# Designing a minibinder against a helix-turn-helix regulator

How do you cover a greasy patch when it has charges around its rim? That is the problem posed by our target, a helix-turn-helix transcriptional regulator from Eubacteriales, possibly just one domain of it. The site mixes leucines and phenylalanines with acidic and basic side chains and stretches of loop backbone. Every structure here is computed, and every change in binding is a prediction rather than a measurement.

Here is the target: MGKELQKRKERRGNTLHVDVNRLKGKTVERGMTGEEMAKELGISQSTYYRKLGSGGVTFTLAQTFKIADILNLSESERIAIFFAD

And here is the starting binder, 93 residues long: EEEEEEEEEEEFAAELLRILLRFALSMKASDKGISIADAIKIAFKELRKFVKKKFKGNPKKYKKYKRRLDKLDKALEKNADPDYNEIVRALMQ

Computed backbone of the complex, before any changes:
């Protein structure tokens, strides 16, 4: 009983993240590199990859919206990538 | 015990962030001419409705989260550009 509840809490408690793998896949689909994405965002390539490696939670709101526009994400793709359950 | 309550507040703060992002990103997807600032303002209207409904009958919690949302809204209007972690922390203070 207590172990099951703790296990569920631990899984729920780590729900804040961006779907970085889907973001990377969409980037490749659009024929873009991480360097080009970083340039469009106004940040260094190393910073961009560091943000991806952190699960995307260090992207700012402005960066999130810019990424969605750069990649021309549909409404469902924006939700799937940036509102990951 | 305080760690468990703080985790529950953090989970709720993350839920509020997801609601904000969901509405704002959906607005940008639906109307590519809308500015990011306007999309966020519309998303805040929805987030405030959610908080009001969530804490119907609990005026102390409603007042607490309304104050936190007001502060975050003001910071975003002043061109602060927080990341997800900073927003979660703002919603826990």
């Amino acid at each position: 009983m207590g172990k099951e509840l703790q296990k569920r809490k631990e899984r729920r408690g780590n729900t804040l993240h961006v779907d970085v793998n889907r973001l990377k896949g969409k980037t490749v689909e659009r024929g873009m590199t991480g360097e080009e994405m970083a340039k469009e965002l106004g940040i260094s390539q190393s910073t961009y990859y560091r943000k991806l490696g952190s699960g995307g939670v260090t992207f700012t709101l402005a960066q999130t919206f810019k990424i969605a526009d750069i990649l021309n994400l549909s409404e469902s793709e924006r939700i799937a990538i940036f509102f990951a359950d | 015990e305080e760690e468990e309550e703080e985790e529950e507040e953090e989970e709720f703060a993350a839920e509020l962030l997801r609601i904000l992002l969901r509405f704002a990103l959906s607005m940008k997807a639906s109307d590519k001419g809308i500015s990011i600032a306007d999309a966020i303002k519309i998303a805040f209207k929805e987030l405030r409705k959610f908080v009001k409904k969530k804490f119907k009958g609990n005026p102390k919690k409603y007042k607490k989260y309304k104050r936190r949302l007001d502060k975050l809204d003001k910071a975003l209007e002043k061109n602060a550009d927080p990341d997800y972690n900073e927003i979660v922390r703002a919603l826990m203070q």

The binder's first helix runs past the target's L16, F83, F65 and E75. Its second helix also meets F65, while the third and fourth helices and the loop between them gather around the target's V57 to T64. Each variant is made from the best design so far and compared with it.

## I to E at position 36

This substitution, in the binder's second helix, ranks better, and we keep it. The isoleucine lies against the target's F65, and so does the glutamate, presumably through its methylene groups. But the new carboxylate sits close to the target's D69, which should be repulsive, so the contacts do not explain the gain.

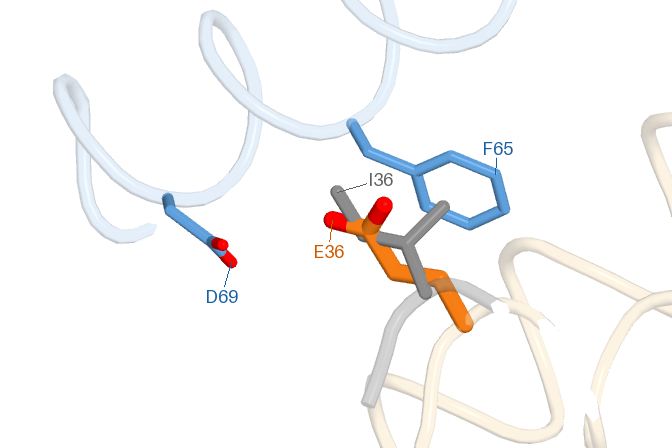
I to E at position 36, with the old side chain gray, the new one orange, and the target's F65 and D69 blue. Only one of the repeated predictions is pictured each time, with dashes for its possible hydrogen bonds; the text goes by what most predictions agree on, which may be fewer bonds.

## L to F at position 76

Predicted affinity is lower with phenylalanine here in the third helix. Both side chains contact the target's L61, and the binder's Y84 now reaches L61 too. Perhaps the rigid ring fits less comfortably than leucine, which stays.

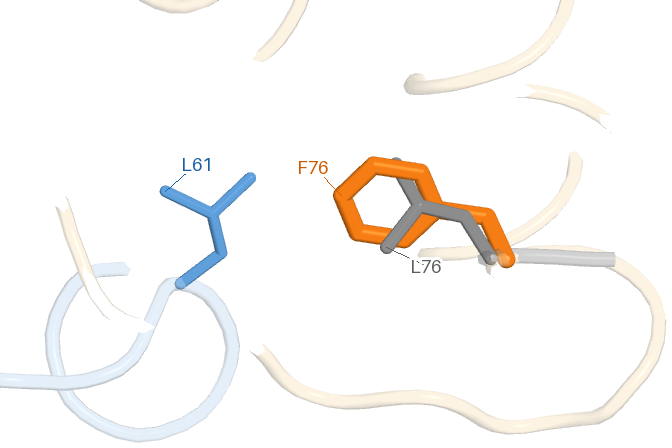
L to F at position 76, beside the target's L61.

## L to M at position 17, E to K at 36, L to I at 76, I to V at 87

Together these are predicted to be harmful, and we drop them. The binder's M17 still meets the target's L16, and K36 still meets F65, without the like-charge pairing. However, the binder's I76 and V87 only graze the target's L61, and its L25 loses the target's R78. Looser packing is a plausible cause, though we cannot single out one substitution.

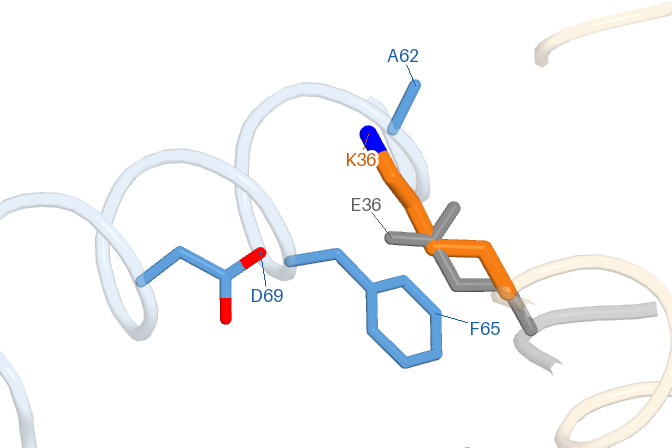
E to K at position 36, with the target's A62, F65 and D69.

## E to T at position 11, L to P at 21, E to R at 36, I to R at 87

This variant ranks far worse and is set aside. It has no reliable modelled complex, so we know only what was there before: the binder's E11 against the target's N14, L21 against F83, E36 against F65 and I87 against L61. Proline could disrupt the first helix, and arginine puts a charge into a nonpolar contact. Either might contribute.

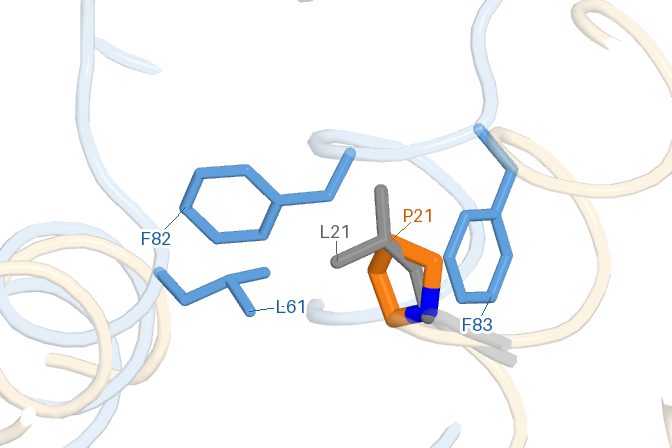
L to P at position 21, laid onto the earlier pose, with the target's L61, F82 and F83.

## E to S at position 36

Serine is predicted to be deleterious, so glutamate remains. The smaller side chain still touches the target's F65 and removes the like-charge pairing with D69. Relieving that apparent repulsion is evidently not enough to improve the design.

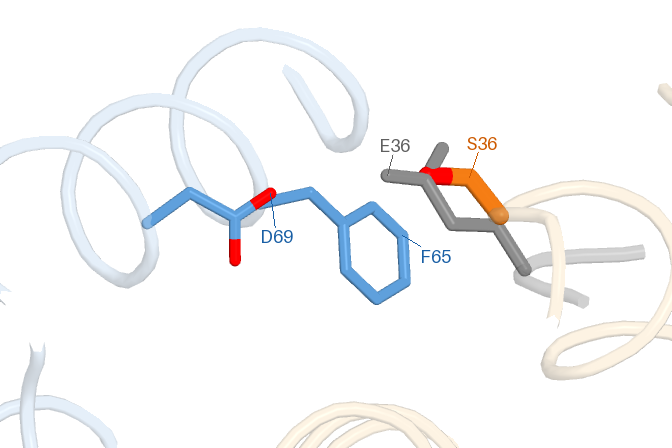
E to S at position 36, near the target's F65 and D69.

## A to S at position 24, S to R at 30, K to R at 64, A to L at 80

Predicted affinity is higher, and all four go forward. In the first helix, S24 keeps alanine's contact with the target's F65, while R30 forms a salt bridge with the target's E75, which serine hardly reached. The binder's position 64 makes no lasting contact either way.

In the loop, L80 gains contacts that alanine lacked, nestling against the target's L61, A62 and F65 and making backbone hydrogen bonds with L61 and A62. Meanwhile, the binder's D81 gives up its hydrogen bonds to T60 and A62. The salt bridge and the packing both look useful, but the credit belongs to the group.

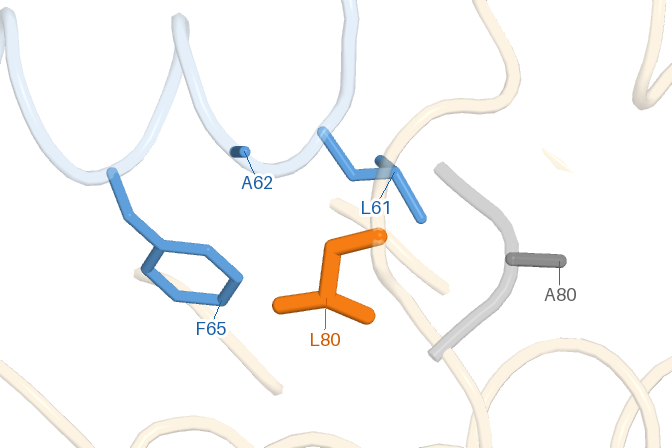
A to L at position 80, with the old binder laid onto the new pose beside the target's L61, A62 and F65.

## L to E at position 25, D to E at 81

The pair ranks far worse, gives no trustworthy pose, and is discarded. The binder's D81 was only brushing the target's T60, whereas L25 sat among the target's T64, F65, R78 and F82. Burying a carboxylate beside those aromatic rings should be costly, making position 25 the likelier culprit.

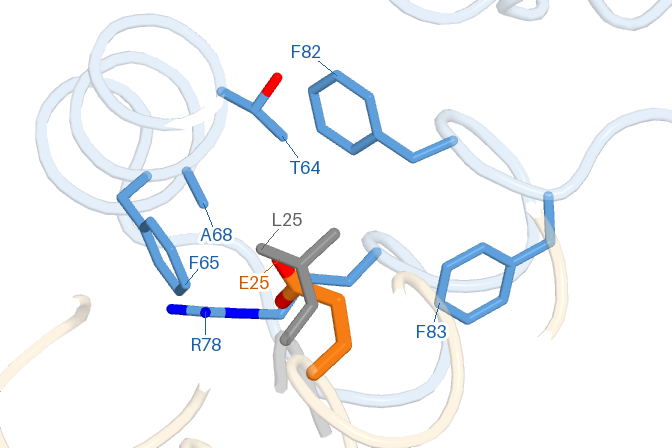
L to E at position 25, laid onto the earlier pose, with the target's T64, F65, R78 and F82.

## Y to V at position 84

This single substitution in the fourth helix is predicted to be very harmful, so tyrosine stays. Valine preserves the packing and backbone hydrogen bond with the target's V57, but loses the hydrogen bond to T64. A new salt bridge from the binder's R18 to the target's D85 does not compensate. The tyrosine's reach and hydroxyl probably both matter.

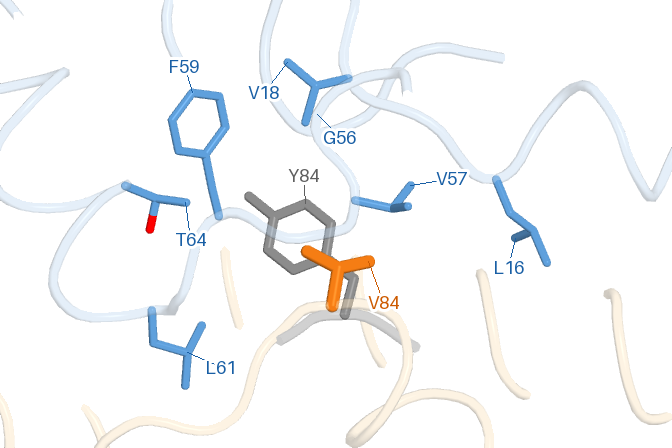
Y to V at position 84, with the target's L16, V18, V57 and T64.

## E to I at position 7, I to R at 87

Predicted affinity is far lower, with no dependable pose, and we keep neither. The binder's E7 had no persistent target contact, while I87 rested on the target's L61. Arginine at 87 has now appeared in both this variant and an earlier one that lost its pose, suggesting that a charge beside L61 is poorly tolerated.

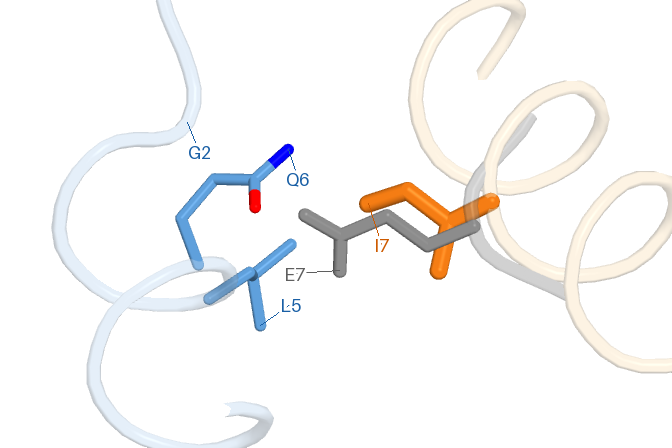
E to I at position 7, laid onto the earlier pose, near the target's G2, L5 and Q6.

## E to A at position 7

Alanine is predicted to be neutral, and the best design so far stands. Neither side chain, early in the first helix, engages the target consistently, so there is little to lose or gain.

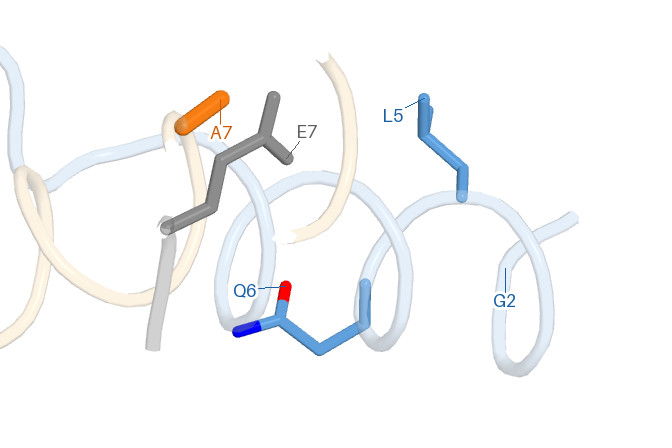
E to A at position 7, near the target's G2, L5 and Q6.

## E to I at position 4, E to Q at 7, L to F at 21, L to F at 80

This combination ranks worse and is not adopted. The binder's position 4 stays out of contact, and Q7 just skims the target's R8. Its F21 reaches beyond the target's F83 to L61 and T64, but F80 loses the contacts leucine made. The binder's L25 and Y84 also lose their hold on T64, and L76 lets go of L61. A larger ring at 21 may be crowding its neighbors.

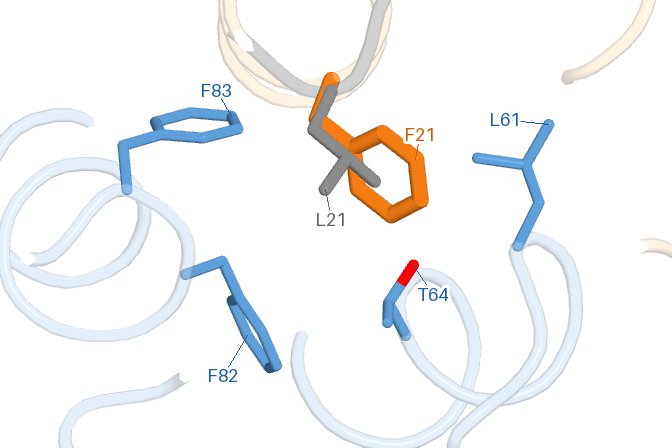
L to F at position 21, among the target's L61, T64, F82 and F83.

## E to L at position 10

Predicted affinity is about the same, so we retain glutamate. In the first helix, it hardly touches the target's K9, whereas leucine leans on the target's R12. This peripheral contact seems to add little.

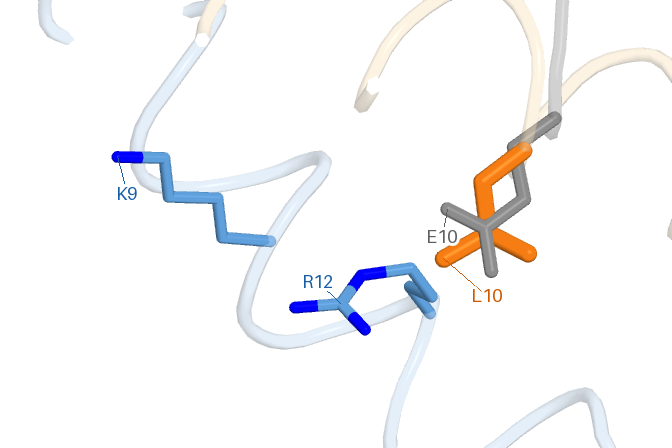
E to L at position 10, with the target's K9 and R12.

## E to D at position 36

Shortening the acid is predicted to be harmless, but brings no gain, and E36 stays. Aspartate keeps the contact with the target's F65 without the close approach to D69; elsewhere, the binder's L25 loses a backbone hydrogen bond to the target's R78. Both acids thus fare well where isoleucine and serine fared less well. Negative charge may suit this position, for reasons the contacts do not show.

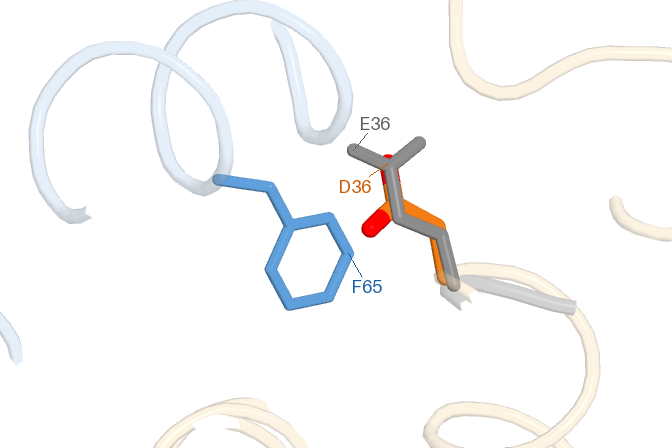
E to D at position 36, against the target's F65.

## E to I at position 7, R to H at 18, P to Y at 82, D to S at 83

These four are predicted to be deleterious together and are left behind. The binder's I7 contacts the target's R8 and K9, and position 18 trades the target's L16 for F83. In the loop, Y82 keeps proline's backbone hydrogen bond with the target's L61, while S83 holds T58 but loses T60. No single cause stands out. Notice, though, that a pose survives with I7, which strengthens our earlier suspicion of arginine at 87.

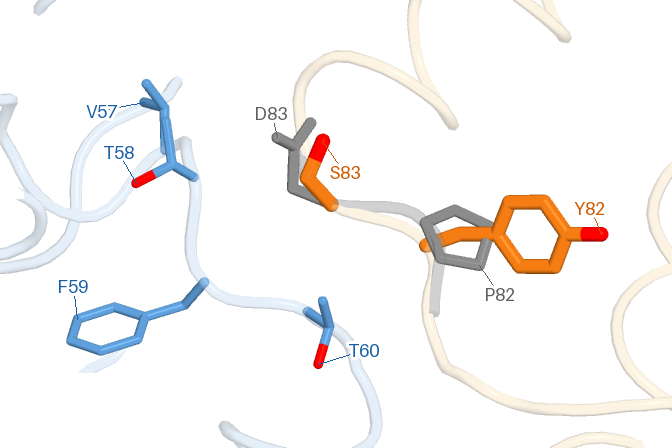
D to S at position 83 and P to Y at position 82, along the target's V57, T58, F59 and T60.

## A to Q at position 14, K to L at 28

The pair is predicted to be beneficial and joins the best design so far. Both lie in the first helix. Glutamine reaches the target's T15 and L16, where alanine had no steady partner. Leucine takes over lysine's contact with the target's F65, offering the ring a wholly nonpolar neighbor. Either or both could account for the gain.

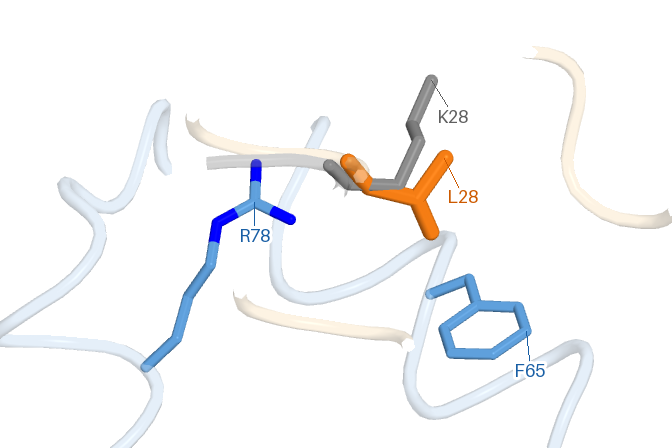
K to L at position 28, with the target's F65 and R78.

## L to A at position 80

Going back to alanine leaves predicted affinity essentially unchanged, and we carry on with leucine. The contacts from position 80 to the target's L61, A62 and F65 vanish, while the binder's D81 recovers its hydrogen bond to T60. The loop appears to have two comparable arrangements, so L80 may not have driven the earlier improvement.

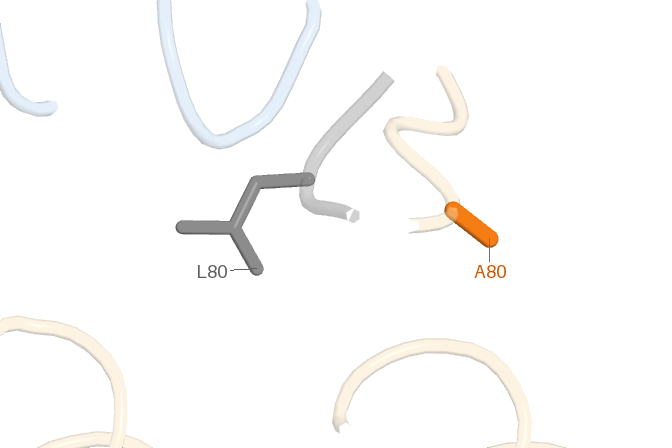
L to A at position 80, with the old binder laid onto the new pose and no target residue close enough to draw.

## E to R at position 6, L to V at 28, L to M at 80, N to F at 85

This set ranks far worse and is dropped. The binder's position 6 stays clear of the target, V28 still meets the target's F65, and M80 loses leucine's contacts. In the fourth helix, F85 scarcely touches the target's V57, which asparagine lay against. Since alanine at 80 was tolerated, the weaker contact at 85 or valine's poor helix propensity at 28 may matter more.

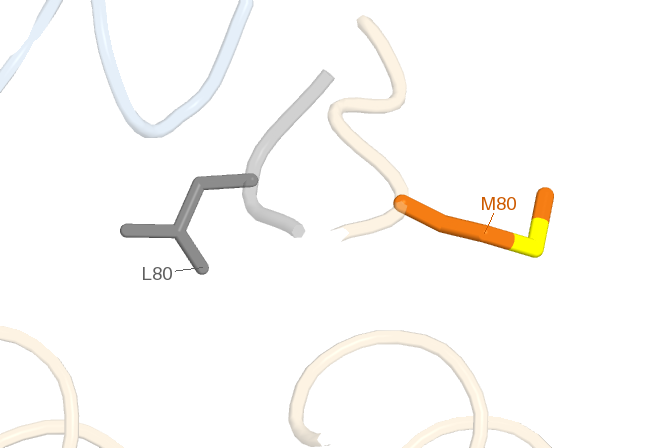
L to M at position 80, with the old binder laid onto the new pose and no target residue within drawing range.

## Q to R at position 14, S to L at 24

Predicted affinity is much lower, and neither is kept. The binder's R14 retains the target's T15 and hydrogen-bonds to the backbone of N14, but leaves L16. Its L24 still contacts the target's F65, yet the binder's I40 loses that ring and L25 loses the target's T64. Leucine may be too bulky here, although the two effects cannot be separated.

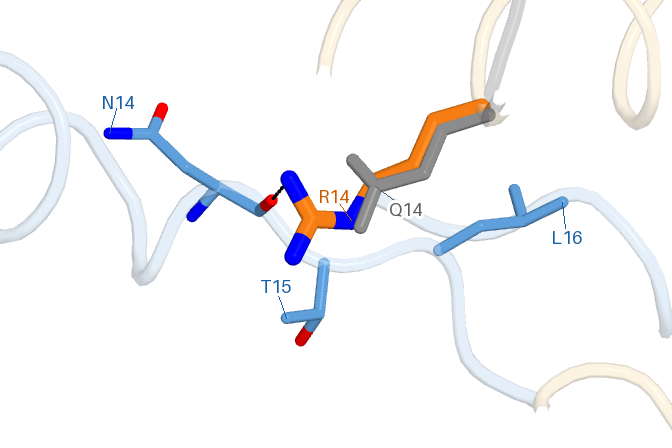
Q to R at position 14, with the old binder laid onto the new pose beside the target's N14, T15 and L16.

## E to I at position 6

This variant ranks about the same, so glutamate stays. Neither residue makes a stable target contact from this end of the first helix, which fits the lack of effect.

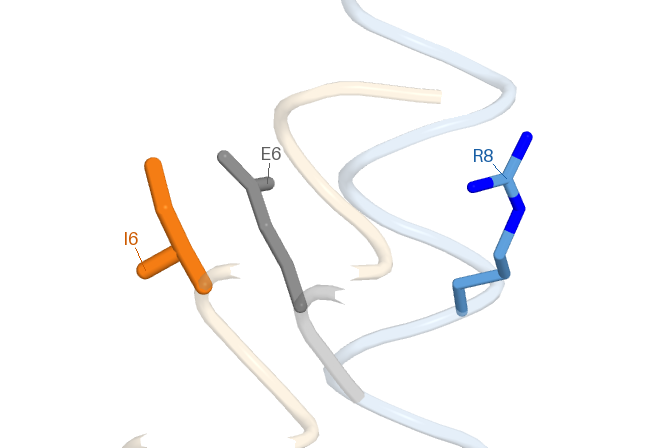
E to I at position 6, near the target's R8.

## The resulting design

The best design overall carries Q14, S24, L28, R30, E36, R64 and L80. It ranks far better than the start, and its interface is predicted with confidence.

Here is its sequence: EEEEEEEEEEEFAQELLRILLRFSLSMLARDKGISEADAIKIAFKELRKFVKKKFKGNPKKYKRYKRRLDKLDKALEKNLDPDYNEIVRALMQ

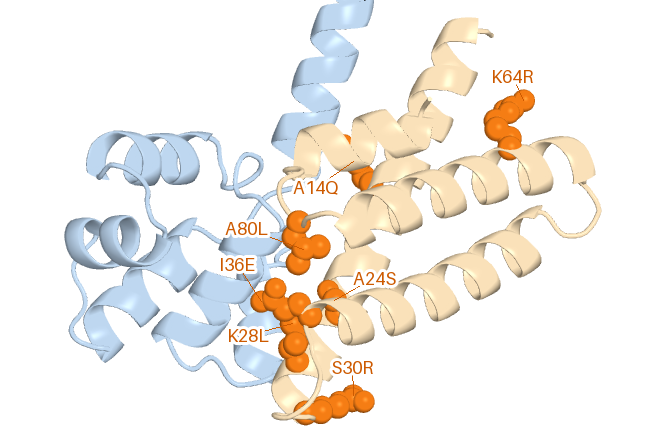
The final complex, with the target pale blue, the binder pale orange, and side chains that differ from the start as orange spheres.

## What this target wants

The predictions favor a closely fitted nonpolar core. On the binder, that means L25 among the target's T64, F65 and F82, L21 against F83, and L76 and I87 against L61. The clearest single requirement is the binder's Y84, which lies against the target's L16, V18 and V57 and hydrogen-bonds to T64.

Around the target's F65, they favor a small residue at binder position 24, leucine at 28 and an acid at 36. At the rim, they favor the binder's R30 opposite the target's E75, and Q14 beside T15 and L16. Of these, only position 36 was tested alone. Binder positions 6, 7 and 10 look permissive, and 80 accepts leucine or alanine.

The predictions argue against valine at binder position 84, phenylalanine at 76 and serine at 36. On evidence from combined substitutions, they also discourage charges at 25 and 87, proline at 21, and extra bulk at 21 or 24.